The binder covers a surface of Peptidase E, from Gammaproteobacteria, made up of one helix and the strands and loops near the enzyme's C-terminus, where hydrophobic side chains lie among charged ones. The binder is a helical miniprotein of 71 residues. All structures and binding outcomes here are computed, not measured.

Target sequence: MKLALVSDPNTEKGLAGIKYVLDAMGSSSKRIGYIASQPDSARDYYLPTQQMYSKLGDRLDCYLELEEGFNEASLKQLLDCDAIHLSGGDTYRFLKWLKYRDLLPVLHQYVTHGGALIGISAGAMIMTPSIDTAILCGDKNLVGLRDLSGLSLVPFHFVPHVSLVEKTSNMARELAAISADLLQVYFCGDNSSLVILDEDIVELGEPFPWVIN

Starting binder: SIEEELEEMTEAELKVFASIVLQGPAYKRYKREGLLSNSIHDTKYANPPEVQKLKNMTPEQIREALREYYQ

This is the structural model for those sequences.
């Protein structure tokens, strides 16, 4: 299993997590598939991401949109890539459409057969047991999603964009409200990331775990 | 202000806040001392003596400890 859980790929340690997981797959150039969290007709998120992978020596050349542009041919091409990039954005909307298209079992199988997942913010939370922590990022459930369960590829939940100084009190209130459903949380600032290689964790920057109780 | 926030918190919220503040340094200490494996399942940092003390602290004792932390 190869996963990268990234808060912000535009930071040194965010990008380093992406590079680390891809380097673990060997030295050859990688083909990267991209799943958009919502329609992006101007490609405002895809094009900068494509440039980022190009600077690493890799190719972002498979694009899957789940709402308006979904098709099985694009999905088939995406699953043939070495890694899949799960974009940032609206976490509830992204998970809803992944579930609507029945892609969670498909992505789980992809990882089990040696594909890597690279999750950015929302995409990283989707790899965990649930997106219950999305409220700590200011996300709102505007799509009526009732089942917040994710891929459950790791035993911990993920909180991106954490400042260690002034946000802890607000996080404590929100975590106290949802803590009955959580066992372990990793807090990850923008200049931090997590890489999972099978059952081993590699921390880049200063992410930190917290266990309820 | 942090002082205003601490006064408005419930006991449950204060315990969560203090737990986060205490587990972070404990995690870093355990990692530096070689007490943690690289496993995604290793949670030994979660219950150090300083976190165990929270069970017997009053809300005001927790507030005072958090005030000192943020000085």
């Amino acid at each position: 299993m190869k996963l990268a859980l990234v808060s912000d790929p535009n930071t040194e340690k965010g990008l380093a997590g992406i590079k680390y997981v891809l380097d673990a797959m060997g030295s050859s150039s990688k083909r990267i598939g991209y799943i958009a969290s919502q329609p992006d007709s101007a490609r405002d998120y895809y094009l900068p991401t494509q440039q980022m992978y190009s600077k690493l020596g890799d190719r972002l050349d498979c694009y899957l949109e789940l709402e308006e542009g979904f098709n099985e041919a694009s999905l088939k091409q995406l699953l043939d890539c070495d890694a899949i990039h799960l974009s940032g954005g609206d976490t509830y909307r992204f998970l809803k459409w992944l579930k609507y298209r029945d892609l969670l079992p498909v992505l789980h199988q992809y990882v089990t057969h040696g594909g890597a997942l690279i999750g950015i913010s929302a995409g990283a939370m989707i790899m965990t047991p649930s997106i219950d922590t999305a409220i700590l990022c200011g996300d709102k459930n505007l799509v009526g999603l009732r089942d917040l369960s994710g891929l459950s590829l790791v035993p911990f939940h993920f909180v991106p964009h954490v400042s260690l100084v002034e946000k802890t009190s607000n996080m404590a209130r929100e975590l106290a409200a949802i803590s009955a459903d959580l066992l372990q949380v990793y807090f990850c600032g923008d200049n931090s990331s997590l890489v999972i290689l099978d059952e081993d964790i590699v921390e880049l920057g200063e992410p930190f775990p917290w266990v309820i109780n | 202000s942090i002082e205003e926030e601490l006064e408005e918190m419930t006991e449950a919220e204060l315990k969560v806040f203090a737990s986060i503040v205490l587990q972070g340094p404990a995690y870093k200490r355990y990692k530096r001392e070689g007490l943690l494996s690289n496993s995604i399942h290793d949670t030994k940092y979660a219950n150090p003596p300083e976190v165990q003390k929270l069970k017997n602290m009053t809300p005001e004792q927790i507030r005072e400890a958090l005030r000192e932390y943020y000085q």

The binder's first helix meets target Ser169 and Arg173, and its second runs across Ala172 and Trp210 to Glu203. A binder loop then pairs with the backbone of target Glu199 and Ile201, and the third helix rests on target Val211. This design is the first baseline, and only an improved variant replaces a baseline.

What happens when the binder changes glutamate 3 to aspartate, valine 16 to isoleucine and lysine 53 to alanine? Predicted affinity stays about the same, so none is kept. On the second helix, Ile16 retains valine's contacts with target Ala172, Ala176 and Trp210 and also reaches Leu175. Positions 3 and 53 have no lasting contact before or after.

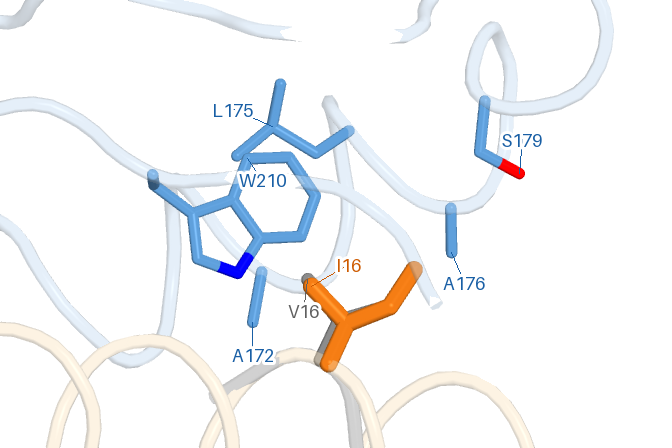
Valine 16 to isoleucine is shown with the old side chain gray, the new one orange, and target residues including Ala172, Leu175 and Trp210 blue. The close-ups each come from a single predicted structure, whose polar contacts are dashed; a bond that most other predictions lack is treated as absent in the text.

How about glutamate 5 to lysine, isoleucine 40 to threonine and histidine 41 to asparagine? The predicted effect is negative. Lys5 trades hydrogen bonds with target Ser169 and Arg173 for one with Asn170. In the loop, the smaller, more polar Thr40 loses target Ile196, while position 41 remains peripheral. The losses at 5 or 40 could be responsible.

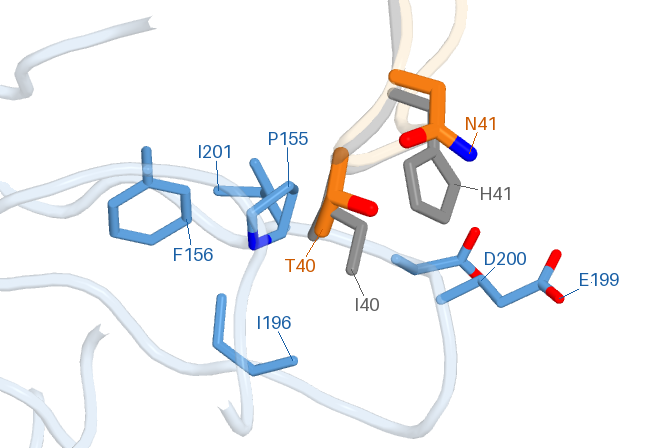
Isoleucine 40 to threonine and histidine 41 to asparagine appear beside target Pro155, Ile196 and Ile201.

Does histidine 41 to asparagine matter alone? It is computed to be roughly neutral and is not kept. Both side chains only graze target Pro155 and Glu199, which suggests that the previous decline comes from the other substitutions.

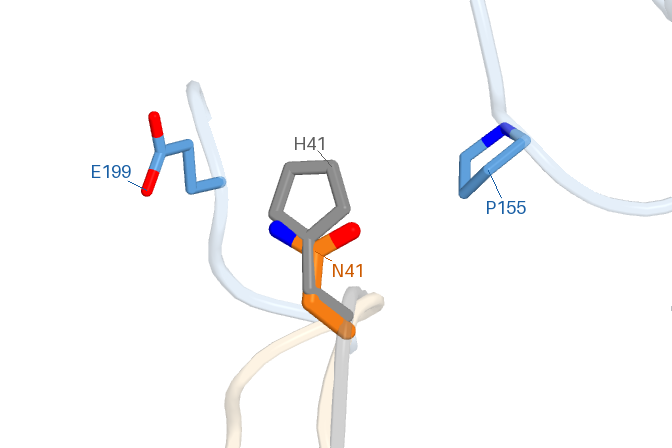
Histidine 41 to asparagine is drawn with target Pro155 and Glu199.

What does phenylalanine 17 to leucine do on the second helix? Predicted affinity hardly moves, and the baseline stands. The ring lies against target Thr168, Ser169 and Ala172, whereas leucine reaches only Ala172, so the wider coverage seems dispensable.

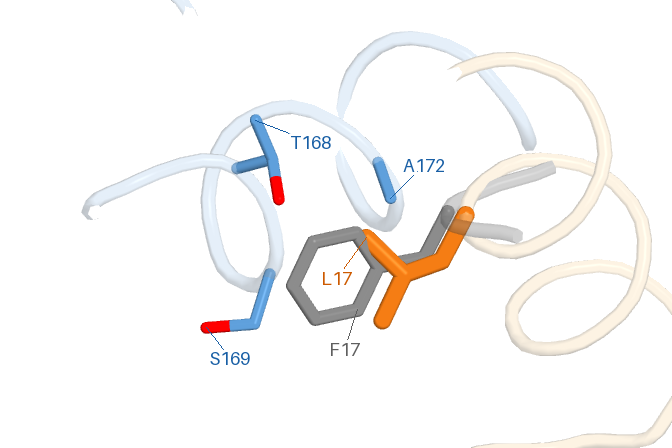
Phenylalanine 17 to leucine faces target Thr168, Ser169 and Ala172.

And glycine 24 to arginine, farther along that helix? Predicted affinity rises, making this the baseline. Glycine has no stable contact, but arginine lies against target Phe208. Binder Gln23 and Tyr27 also meet that ring as Ile20 leaves it, and Tyr45 gains a hydrogen bond to the backbone of target Pro209. Better cover for Phe208 is a likely reason, and replacing flexible glycine may also steady the helix.

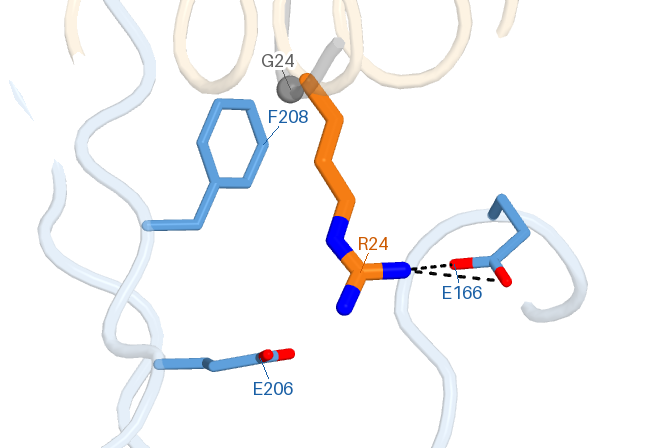
Glycine 24 to arginine is shown near target Glu166, Glu206 and Phe208.

With Arg24 in place, what follows from glutamate 5 to proline, valine 21 to asparagine and lysine 31 to valine? The combination is expected to hurt. Pro5 gives up the hydrogen bonds to target Ser169 and Arg173, and Val31 cannot keep the salt bridge to Glu203. Asn21 merely brushes target Thr168, probably too little to offset these polar losses.

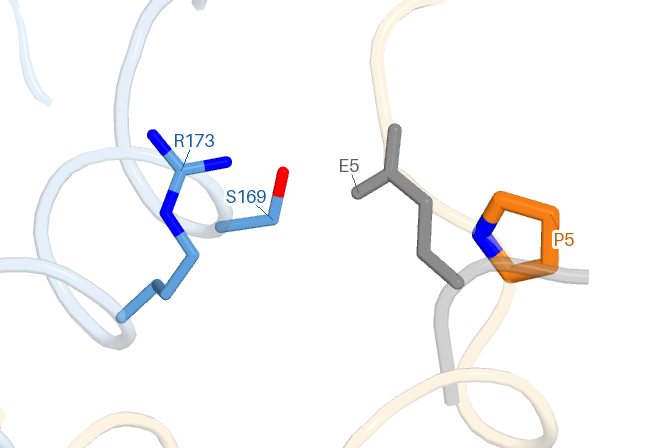
Glutamate 5 to proline appears with target Ser169 and Arg173.

How does a variant with valine 16 to threonine, alanine 18 to leucine and tyrosine 45 to histidine fare? It is superior by the score, and all three substitutions join the baseline. Thr16 keeps target Ala172 and Trp210 but loses Ala176, and position 18 stays off the interface. On the third helix, His45 holds target Pro209 while releasing Gln184 and Val211, and binder Gln23 gains packing against Val211. These changes, mostly losses, do not readily explain the improvement.

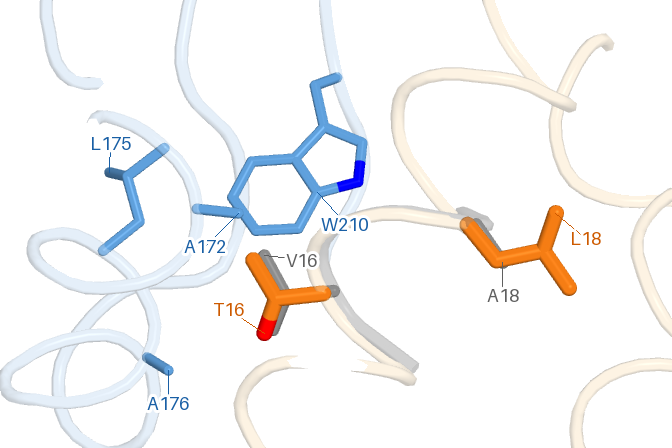
Valine 16 to threonine and alanine 18 to leucine are drawn with target Ala172, Ala176 and Trp210.

What of arginine 24 to lysine, isoleucine 40 to leucine and histidine 45 back to tyrosine? Predicted affinity falls. Lys24 touches target Leu164 and Phe208, as arginine now does, Leu40 keeps isoleucine's partners, and Tyr45 recovers target Gln184 and Val211. The contacts offer no clear cause.

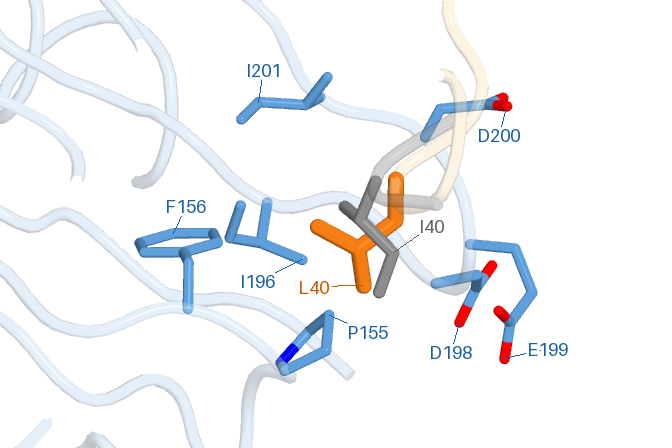
Isoleucine 40 to leucine sits among target Pro155, Ile196, Glu199 and Ile201.

What if histidine 45 to tyrosine comes instead with glutamate 5 to threonine and serine 19 to methionine? The predicted effect is strongly negative. Thr5 loses the hydrogen bond to target Ser169. Met19 still lies against target Trp210 and reaches Asn213, but lacks serine's hydrogen bond to the tryptophan. Tyr45 regains target Val211. The missing hydrogen bonds may matter, though no substitution is isolated.

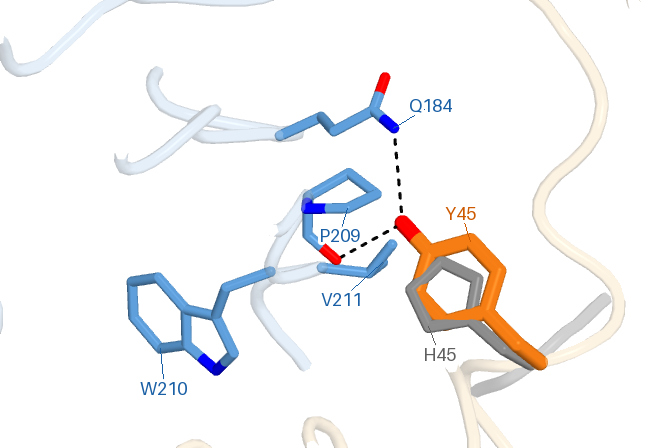
Histidine 45 to tyrosine is shown beside target Gln184, Pro209 and Val211.

Where do glutamate 5 to aspartate, tyrosine 27 to arginine and lysine 31 to tyrosine lead? Predicted affinity falls sharply. Asp5 adds a salt bridge to target Arg173, but Arg27 loses tyrosine's hold on Glu203 and Phe208. Tyr31 exchanges the salt bridge with target Glu203 for hydrogen bonds to it and Tyr186. Disruption around Glu203, with lost third-helix contacts, plausibly outweighs the additions.

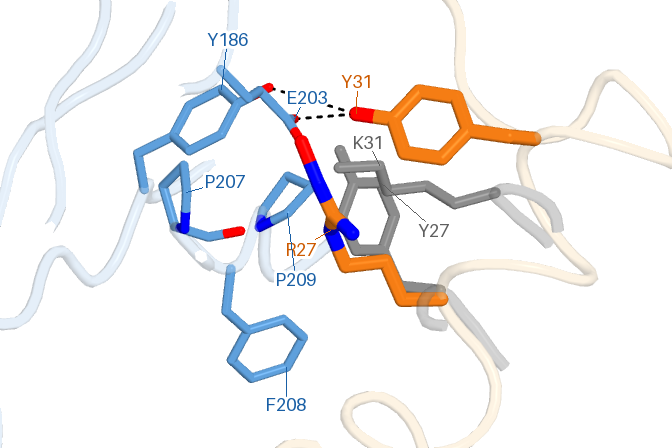
Tyrosine 27 to arginine and lysine 31 to tyrosine appear near target Tyr186, Glu203 and Phe208.

What comes of glutamine 23 to alanine, tyrosine 27 to isoleucine and isoleucine 40 to valine? This variant is far inferior by the score. Ala23 keeps target Phe208 but loses Trp210 and Val211, including a hydrogen bond to the latter's backbone. Ile27 has no hydroxyl to offer target Glu203. Val40 retains its partners, so the second-helix substitutions seem the likelier cause.

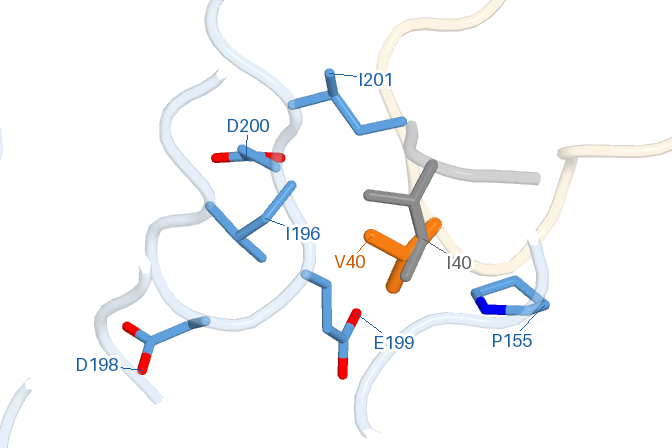
Isoleucine 40 to valine is drawn with target Pro155, Ile196 and Ile201.

How does the third helix respond to alanine 46 to glutamate? The substitution is computed to be unfavorable. Alanine's methyl group rests on target Val211, whereas glutamate finds no steady partner, and neighboring His45 loses its packing against target Pro209. A long, charged side chain apparently suits this hydrophobic spot poorly.

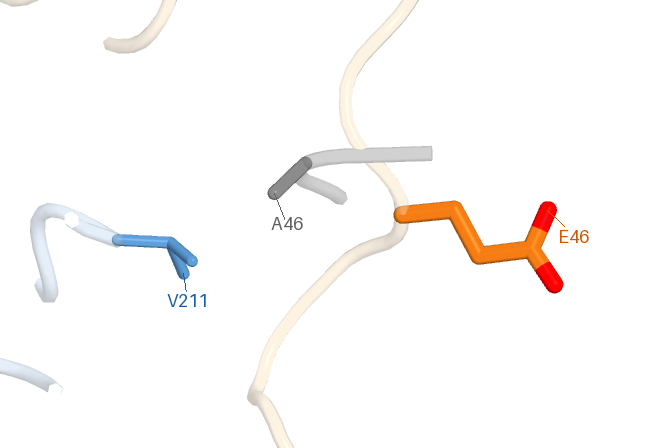
Alanine 46 to glutamate is shown next to target Val211.

What about serine 39 to tyrosine in the loop? It is expected to hurt. Serine skims target Glu199 and Ile201, while tyrosine lies against Pro209 and hydrogen bonds to its backbone. The binder shifts, and despite new contacts elsewhere, Ser19, Ile20 and Gln23 lose packing against target Trp210, Phe187 and Val211, respectively. The bulky ring may unseat the second helix.

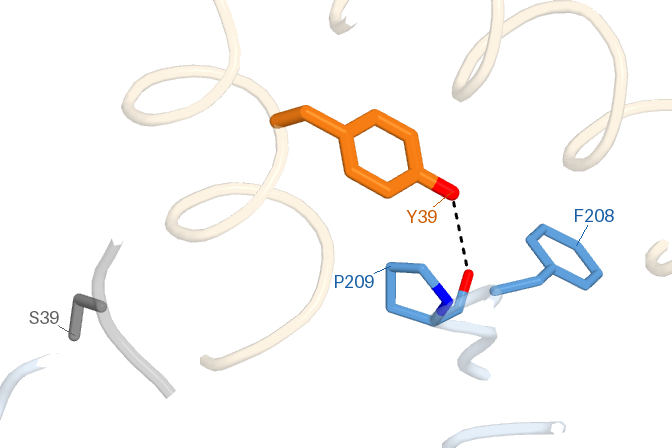
Serine 39 to tyrosine appears near target Phe208 and Pro209, with the old binder overlaid on the new pose.

Does lysine 55 to glutamate, on the fourth helix, make a difference? Predicted affinity falls. Only a faint contact with target Asn213 disappears, which explains little. Since Asn213 ends the chain, glutamate might be repelled by its terminal carboxylate.

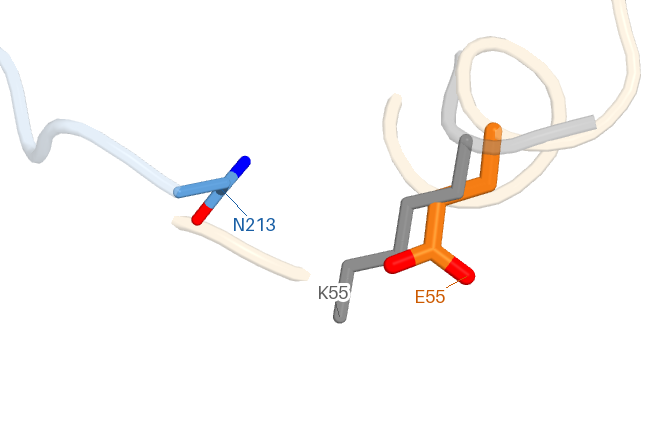
Lysine 55 to glutamate is drawn with target Asn213.

What results from phenylalanine 17 to threonine, tyrosine 27 to arginine and threonine 43 to asparagine? Together they are computed to be highly unfavorable. Thr17 retains only a glancing contact with target Ala172, and Asn43 stays on Val211. Arg27 this time forms a salt bridge with target Glu203 and keeps Phe208 and Pro209. Lost packing at 17 or the missing ring at 27 could be responsible.

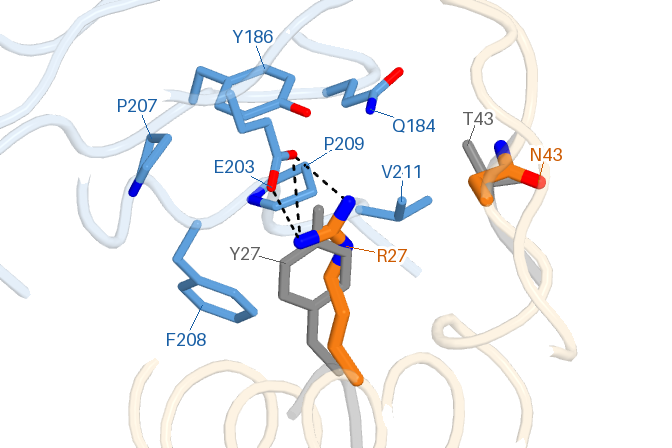
Tyrosine 27 to arginine and threonine 43 to asparagine are shown with target Glu203, Phe208, Pro209 and Val211.

The best design overall carries valine 16 to threonine, alanine 18 to leucine, glycine 24 to arginine and tyrosine 45 to histidine. It is far superior to the start by the score, and its interface is predicted with confidence.

Final binder: SIEEELEEMTEAELKTFLSIVLQRPAYKRYKREGLLSNSIHDTKHANPPEVQKLKNMTPEQIREALREYYQ

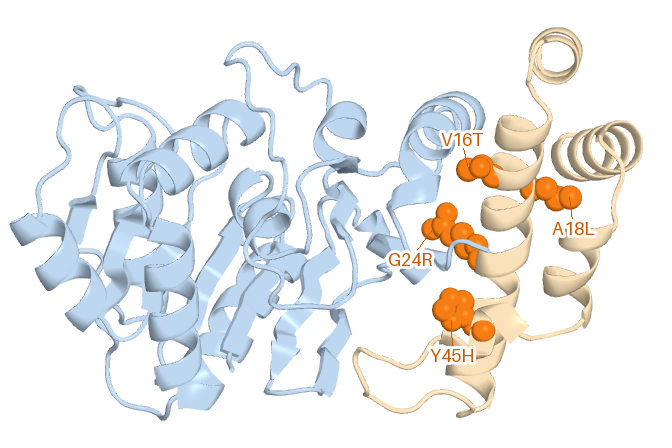
The final complex shows the target in pale blue and the binder in pale orange, with side chains that differ from the start as orange spheres.

The predictions favor a second helix that covers the target from Phe208 to Val211. Binder Arg24 has the clearest support, improving the design alone. Evidence from combined substitutions favors hydrogen-bonding Ser19 and Gln23, aromatic Tyr27 and positive Lys31 beside target Glu203, Glu5 near target Ser169, and possibly hydrophobic Ile40 in the loop. Binder Thr16, Leu18 and His45 are supported only as a set, and position 17 accepts either phenylalanine or leucine. The predictions argue against a bulky ring at binder position 39, glutamate in place of small Ala46 or positive Lys55, and combinations that replace Tyr27.